Minibinder design against a bacterial methylated-DNA--protein-cysteine methyltransferase

A leucine at the very end of the target sequence marks one edge of this site, which also takes in a proline-containing loop and parts of two helices. The target is a bacterial methylated-DNA--protein-cysteine methyltransferase, a DNA repair protein, and the binder is a helical chain of 88 residues. All structures and outcomes here are computed, and none comes from an experiment.

Target sequence: MKIHTRIIYTPLGNMIATANESAITSLDFTDEAIRVENDGTPLLIQLEKELKNYFEGKLHTFTLPLAPQGTPFQEAVWKTLCSISYGETISYAREAALFGNPKAIRAVASANGRNPIAILIPCHRVIASDGTLGGYSGGLDKKEFLLRLEGKYFL

Starting binder: MSEEAKKLRRAIEFHRTMIEWRSGSGDLKNAFDSLIREIGEERLLRNPDAAVEFFRKIEEVLRETPDKEEMRRKLEELMRRLYRALGQ

Folding the sequences together gives this model.
């Protein structure tokens, strides 16, 4: 199965996206200087357009099919994350409950950190119950940026 | 540095970045930077309601104003209003 790759410019820096023939498979922040021939496949072109609209505040729901690869547990956690609406946050404890095992708080948090499709699988929308950000694989500055973009204002 | 100062710096960085990204204008980014420098972060920290209103209004303009010339005029007016409130 052929994997397609595209570099996408965002206000948070460059991101590298991958897709197979039918779904987005990864989206990660990347340091520049990686020379990747941008693939013009419709999925990645539409992802680029939707990300632009997202960062402009015009798009609240991504429409693209996702095929993240992980363990069955990780994939179930990532599916749970996709139920969190734009502009909303939930706690790690609530995430574990929605996942179906309220005792699995540390395990769901670990799966969040392994999220292969940043932004589209919205692990940035999970915060600690005391209101602190917790963790984010791209760094807490990016997490705060995304939350502020989505209307969670903290000054 | 206090947590409030760190939050303010991140808010400043967010709005600088989004002004430049949305407007395509380095001049607007520079005007924003000059305003923050002239007021000073300490004065913004002492006036949190004004800072919050300023940032919130910027976000509204960036989201709701498709025409770049109109966006520029609105952002410059917001900057002048903050300067009149805190810059003296």
């Amino acid at each position: 199965m052929k994997i397609h790759t595209r570099i996408i410019y965002t206000p948070l820096g460059n991101m590298i996206a991958t897709a197979n023939e039918s779904a987005i498979t990864s989206l990660d922040f990347t340091d520049e200087a990686i020379r990747v021939e941008n693939d013009g496949t419709p999925l990645l072109i539409q992802l680029e357009k939707e990300l632009k609209n997202y960062f402009e505040g015009k798009l609240h729901t991504f429409t693209l099919p996702l095929a993240p690869q992980g363990t069955p547990f990780q994939e179930a956690v990532w599916k749970t994350l996709c139920s969190i609406s734009y502009g909303e946050t939930i706690s790690y404890a609530r995430e574990a409950a929605l996942f179906g095992n309220p005792k699995a708080i540390r395990a769901v948090a670990s799966a969040n950190g392994r999220n292969p499709i940043a932004i589209l699988i919205p692990c940035h929308r999970v915060i600690a119950s005391d209101g602190t950000l917790g963790g984010y694989s791209g760094g807490l500055d990016k997490k705060e940026f995304l939350l502020r973009l989505e209307g969670k204002y903290f000054l | 540095m206090s947590e409030e100062a760190k939050k303010l710096r991140r808010a400043i960085e967010f709005h600088r970045t989004m002004i430049e990204w949305r407007s395509g204008s380095g001049d607007l980014k520079n005007a924003f930077d000059s305003l923050i420098r002239e007021i000073g972060e300490e004065r913004l920290l002492r006036n949190p309601d004004a800072a919050v209103e300023f940032f919130r209004k910027i976000e509204e303009v960036l989201r709701e104003t498709p025409d770049k010339e109109e966006m520029r005029r609105k952002l410059e007016e917001l900057m002048r209003r903050l300067y009149r409130a805190l810059g003296q």

The starting binder lays its first helix across target P11, F145, R148 and L149, while binder L8, V52 and F55 gather around the terminal leucine, L155. Each round makes swaps in the template, the best design so far, and is judged against it. Swaps always name binder residues.

Round 1 is K7R/R10A, in the first helix. Binder K7 only grazes target L155, and binder R10 forms a salt bridge with target E144. The pair is computed to be favorable and becomes the template. Binder R7 lies against target Y153 and L155, and its backbone hydrogen-bonds to target R148, despite the nearby like charge. The small A10 gives up the salt bridge, which is evidently dispensable here. Better packing at position 7 may explain the gain, though neither swap is tested alone.

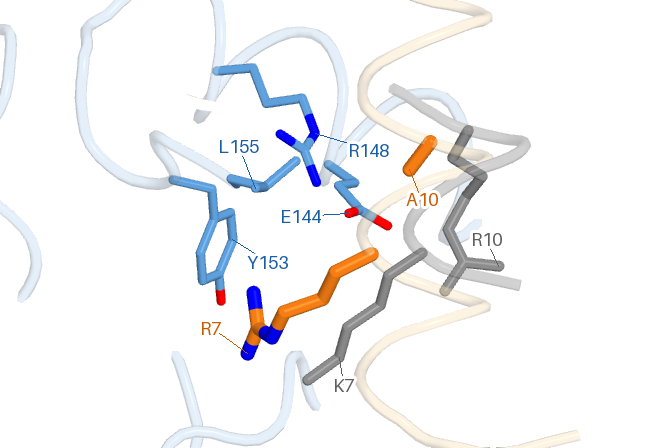
K7R and R10A beside target E144, R148, Y153 and L155, with old side chains in gray, new ones in orange and target residues in blue. The close-ups each come from a single predicted structure, whose polar contacts are dashed; the text follows the consensus of the predictions, so the two can differ.

Round 2 tries F14N/R22W. Binder F14 rests on target F145, R148 and L149, and binder R22 leans on target E56. The combination is predicted to be strongly deleterious, and no reliable pose emerges. Asparagine probably cannot cover the largely hydrophobic patch as a phenyl ring does, although the bulky tryptophan may also contribute.

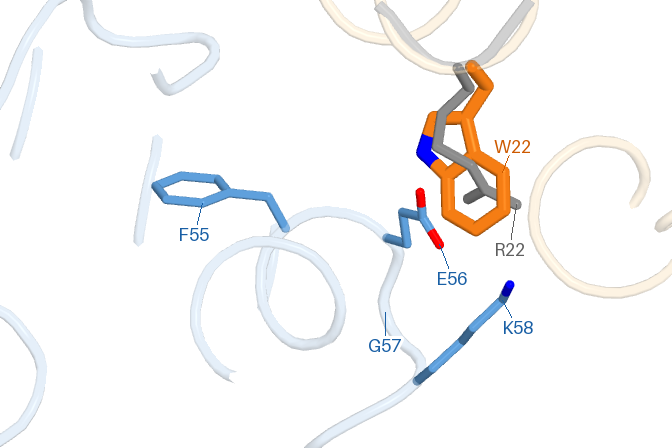
R22W overlaid on the template's pose, near target F55, E56, G57 and K58.

Round 3 makes A10R/W21Y. Binder A10 brushes target E144 and R148, while binder W21 spans target Y9, P11, K52 and F55. This variant is computed to be unfavorable and is dropped. The salt bridge to E144 returns, but the tyrosine reaches only P11 and F55. Reduced coverage, the reversal of R10A, or both could account for the loss.

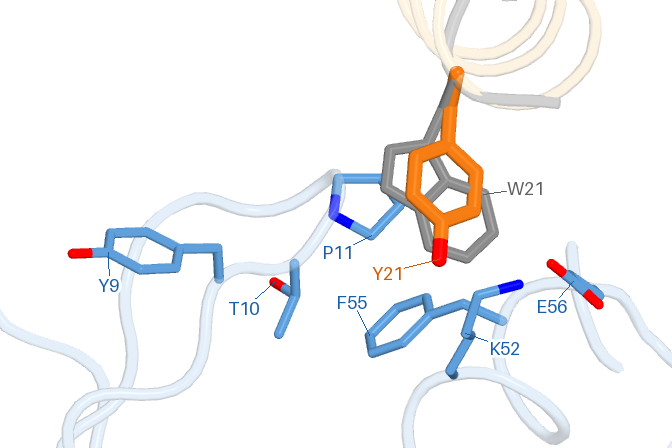
W21Y among target Y9, T10, P11, K52, F55 and E56.

Round 4 combines F14W/R22Q/A51L. Binder F14 covers the target's F145 patch, R22 meets target E56, and A51, in the fourth helix, skims target L155. The set is computed to be highly unfavorable, leaving the binder without a dependable placement. Tryptophan may be too large for the patch, but the other two swaps cloud that reading.

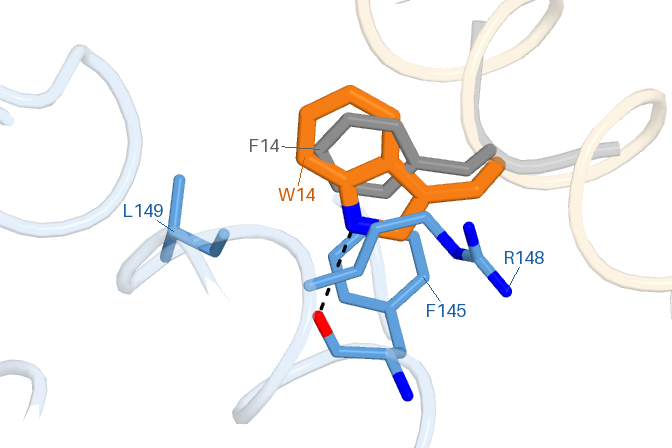
F14W with target F145, R148 and L149.

Round 5 brings T17R/A85E. Binder T17 sits against target P11 and F145, whereas A85, in the fifth helix, has no lasting contact with the target. The swaps are predicted to be beneficial, and both are carried forward. Binder R17 keeps threonine's partners and adds a hydrogen bond to the P11 backbone. Nearby, binder W21 gains a hydrogen bond to the backbone of target Y9, and binder R22 a salt bridge with target E56. Since E85 stays clear of the target, arginine is the likelier cause: its aliphatic stem can pack while its tip donates to a carbonyl.

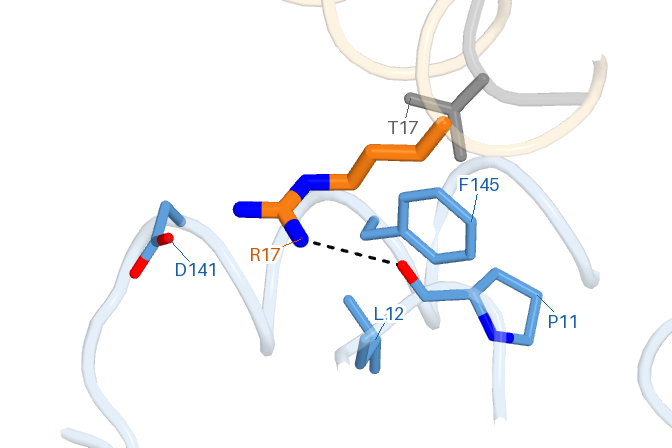
T17R beside target P11, L12, D141 and F145.

Round 6 tests R7E/R17F. In this template, binder R7 lies on target Y153, and R17 holds target P11 and F145. The prediction is that the pair is severely deleterious, with no trustworthy pose. Phenylalanine cannot donate the hydrogen bond to P11, and glutamate shortens position 7 and reverses its charge. Either change might be responsible.

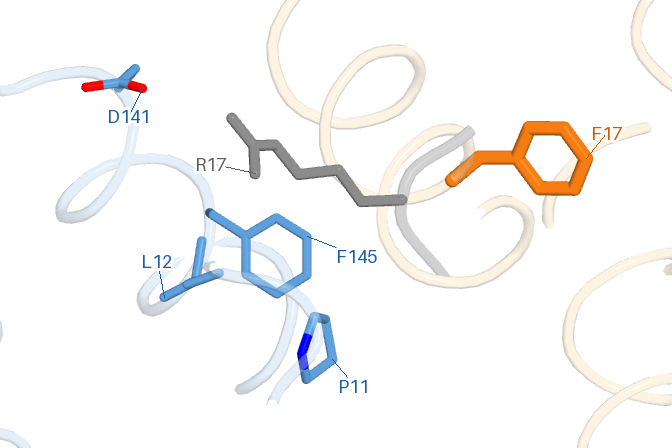
R17F overlaid on the template's pose, with target P11, L12, D141 and F145.

Round 7 is W21Y/R22T/E59R. Binder W21 hydrogen-bonds to the target's Y9 backbone and covers Y9 to P11, K52, F55 and E56. Binder R22 pairs with target E56, and E59, in the fourth helix, makes no consistent contact. Together the swaps are computed to be favorable, and all three enter the template. Binder Y21 gives up the hydrogen bond and E56 but keeps the other contacts, and T22 touches E56 without a salt bridge. Binder R59 donates a hydrogen bond to the backbone of target L149, and binder L8 settles against target L155. The new bond may outweigh those lost. W21Y also appears in round 3, so its value may depend on its neighbors, or it may simply be tolerated here.

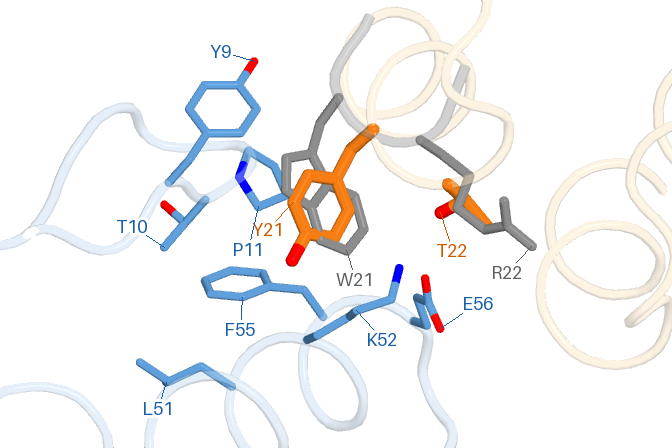
W21Y and R22T with target Y9, T10, P11, L51, K52, F55 and E56.

Round 8 applies R7H/L8P to two binder residues that both now touch target L155. This is predicted to be deleterious by a wide margin, and the complex has no convincing arrangement. Proline lacks the amide hydrogen that a helix needs and probably distorts this stretch, while histidine has less reach than arginine.

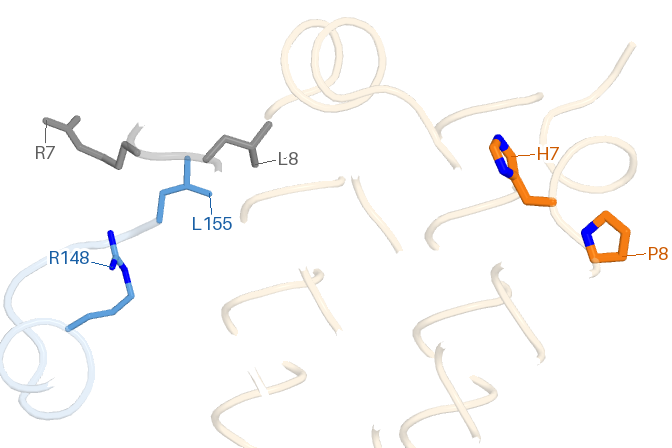
R7H and L8P overlaid on the template's pose, near target R148 and L155.

Round 9 makes F14S/R17Y/M18L. Binder F14 lies on target F145, R148 and L149. Binder R17 and M18 share target P11 and F145, with R17 also bonded to the P11 backbone. The trio is computed to be very unfavorable and yields no reliable pose. Serine removes most of the hydrophobic surface at position 14, a plausible cause, but the whole middle of the interface changes at once.

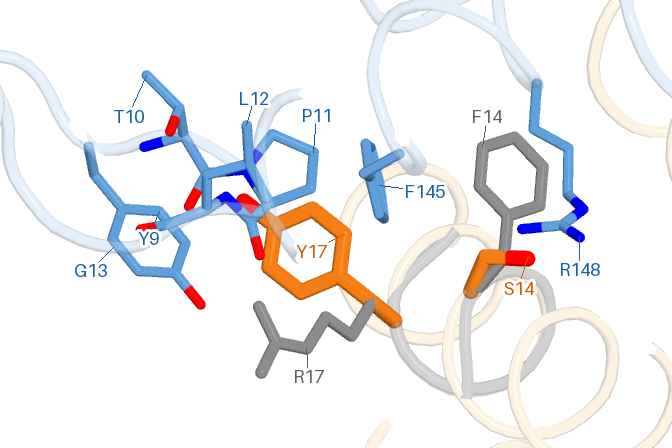
F14S and R17Y overlaid on the template's pose, with target Y9, T10, P11, L12, G13, F145 and R148.

Round 10 pairs R7Y/F55I. Binder R7 and binder F55 meet target L155 from different helices. These swaps are predicted to be strongly deleterious, and the binder's position becomes uncertain. A rigid ring at 7 and a shorter, branched residue at 55 may fit poorly around the leucine, though there are no contacts to confirm it.

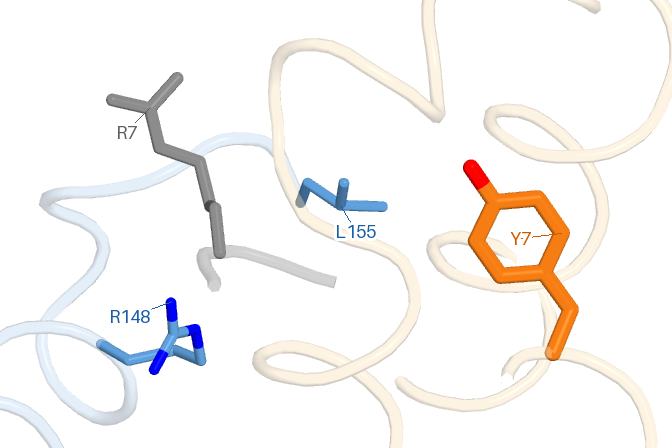
R7Y overlaid on the template's pose, beside target R148 and L155.

Round 11 tries A11S/R63M. Binder A11 nestles against target L155, and R63, in the fourth helix, lightly touches target E56, G57 and K58. Though modest, the changes are computed to be highly unfavorable. Binder S11 leaves L155 and just grazes target R148, and M63 only skims E56. Binder M18, T22 and F55 lose target P11, E56 and L155, respectively. Binder F14 and R59 pick up target F154, and the R7 backbone bonds to R148. The binder appears to shift, perhaps because a hydroxyl suits the leucine less well than a methyl group does.

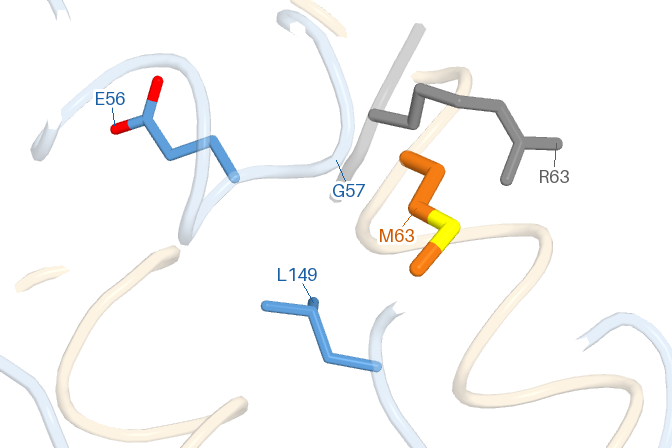
R63M near target E56, G57 and L149.

Round 12 is Y21F/F55Y/R59K. Binder Y21 covers target Y9 to P11, K52 and F55, binder F55 touches target L155, and binder R59 bonds to the target's L149 backbone. The set is predicted to be sharply deleterious. Binder F21 trades K52 for E56, Y55 stays on L155, and K59 bonds to the backbone of target R148 instead. These small differences do not readily explain so large a loss.

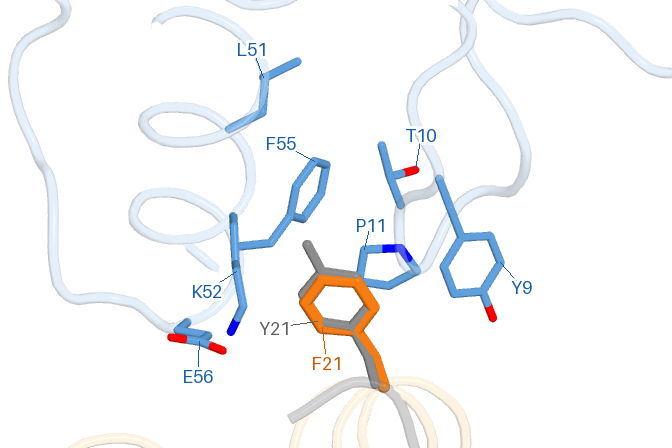
Y21F among target Y9, T10, P11, L51, K52, F55 and E56.

Round 13 combines A10G/T22S/A51E. Binder A10 grazes target E144 and R148, T22 rests on target E56, and A51 brushes target L155. The result is computed to be very unfavorable. Binder G10 keeps its faint contacts, but S22 and E51 make no lasting ones, and binder L8, A11 and F55 all release L155. Glycine may loosen the helix, and a carboxylate may be unwelcome near the leucine.

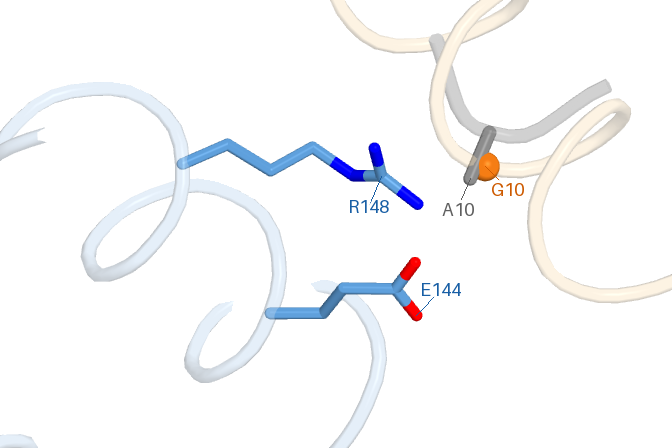
A10G beside target E144 and R148.

Round 14 tests L8M/R17F. Binder L8 touches target L155, and R17 lies on target P11 and F145 while bonding to the P11 backbone. The pair is predicted to be heavily deleterious, with no dependable pose. R17F is shared with round 6, which casts more suspicion on it than on the milder L8M.

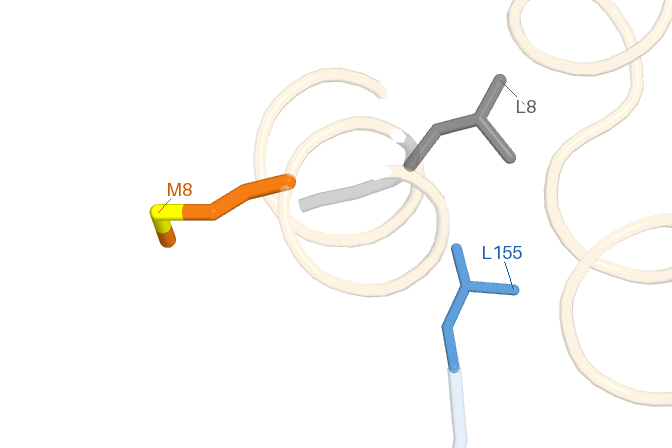
L8M overlaid on the template's pose, next to target L155.

Round 15 makes R17L/Y21D. Binder R17 and Y21 both contact target P11, with R17 extending to target F145 and Y21 to target Y9, T10, K52 and F55. The swaps are computed to be strongly unfavorable, and no credible pose is found. Leucine cannot supply the side-chain hydrogen bond, and aspartate probably puts a charge where a ring packs well.

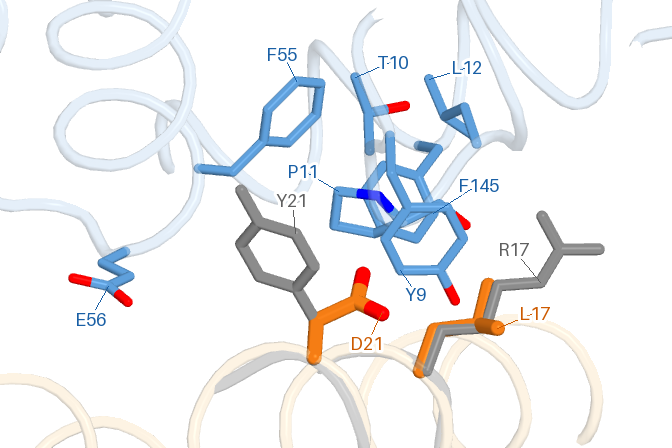
Y21D and R17L overlaid on the template's pose, with target Y9, T10, P11, L12, F55, E56 and F145.

The best design overall comes from round 7 and carries K7R/R10A/T17R/W21Y/R22T/E59R/A85E. It is predicted to be far better than the start, and its interface is modelled with confidence.

Final binder: MSEEAKRLRAAIEFHRRMIEYTSGSGDLKNAFDSLIREIGEERLLRNPDAAVEFFRKIREVLRETPDKEEMRRKLEELMRRLYRELGQ

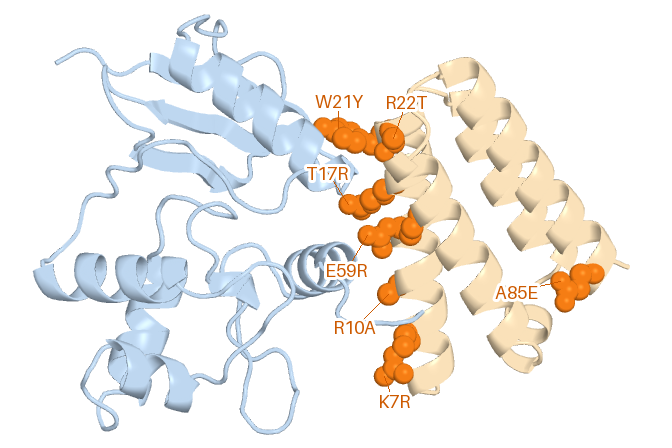
The whole final complex, with the target in pale blue, the binder in pale orange and side chains that differ from the start as orange spheres.

The predictions favor a binder that covers three mostly nonpolar areas of this target. Target L155 is enclosed by the side chain of binder R7 and the hydrophobic L8, A11, V52 and F55. Target F145, R148 and L149 take a phenylalanine at binder position 14. Target P11 is met by binder R17, M18 and a large aromatic at 21, either tryptophan or, in the best design, tyrosine. Arginines at binder 17 and 59 add hydrogen bonds to the backbone of target P11 and L149. Salt bridges to target E144 and E56 appear optional, with alanine at binder 10 and threonine at 22 serving in the best design.

The predictions disfavor replacing binder F14, putting a ring or leucine at 17, glutamate, histidine or tyrosine at 7, or aspartate at 21. They also argue against proline or glycine in the first helix and new polar groups around target L155. Each of these swaps is tested only alongside others, so the cautions rest on patterns across rounds and on general chemistry.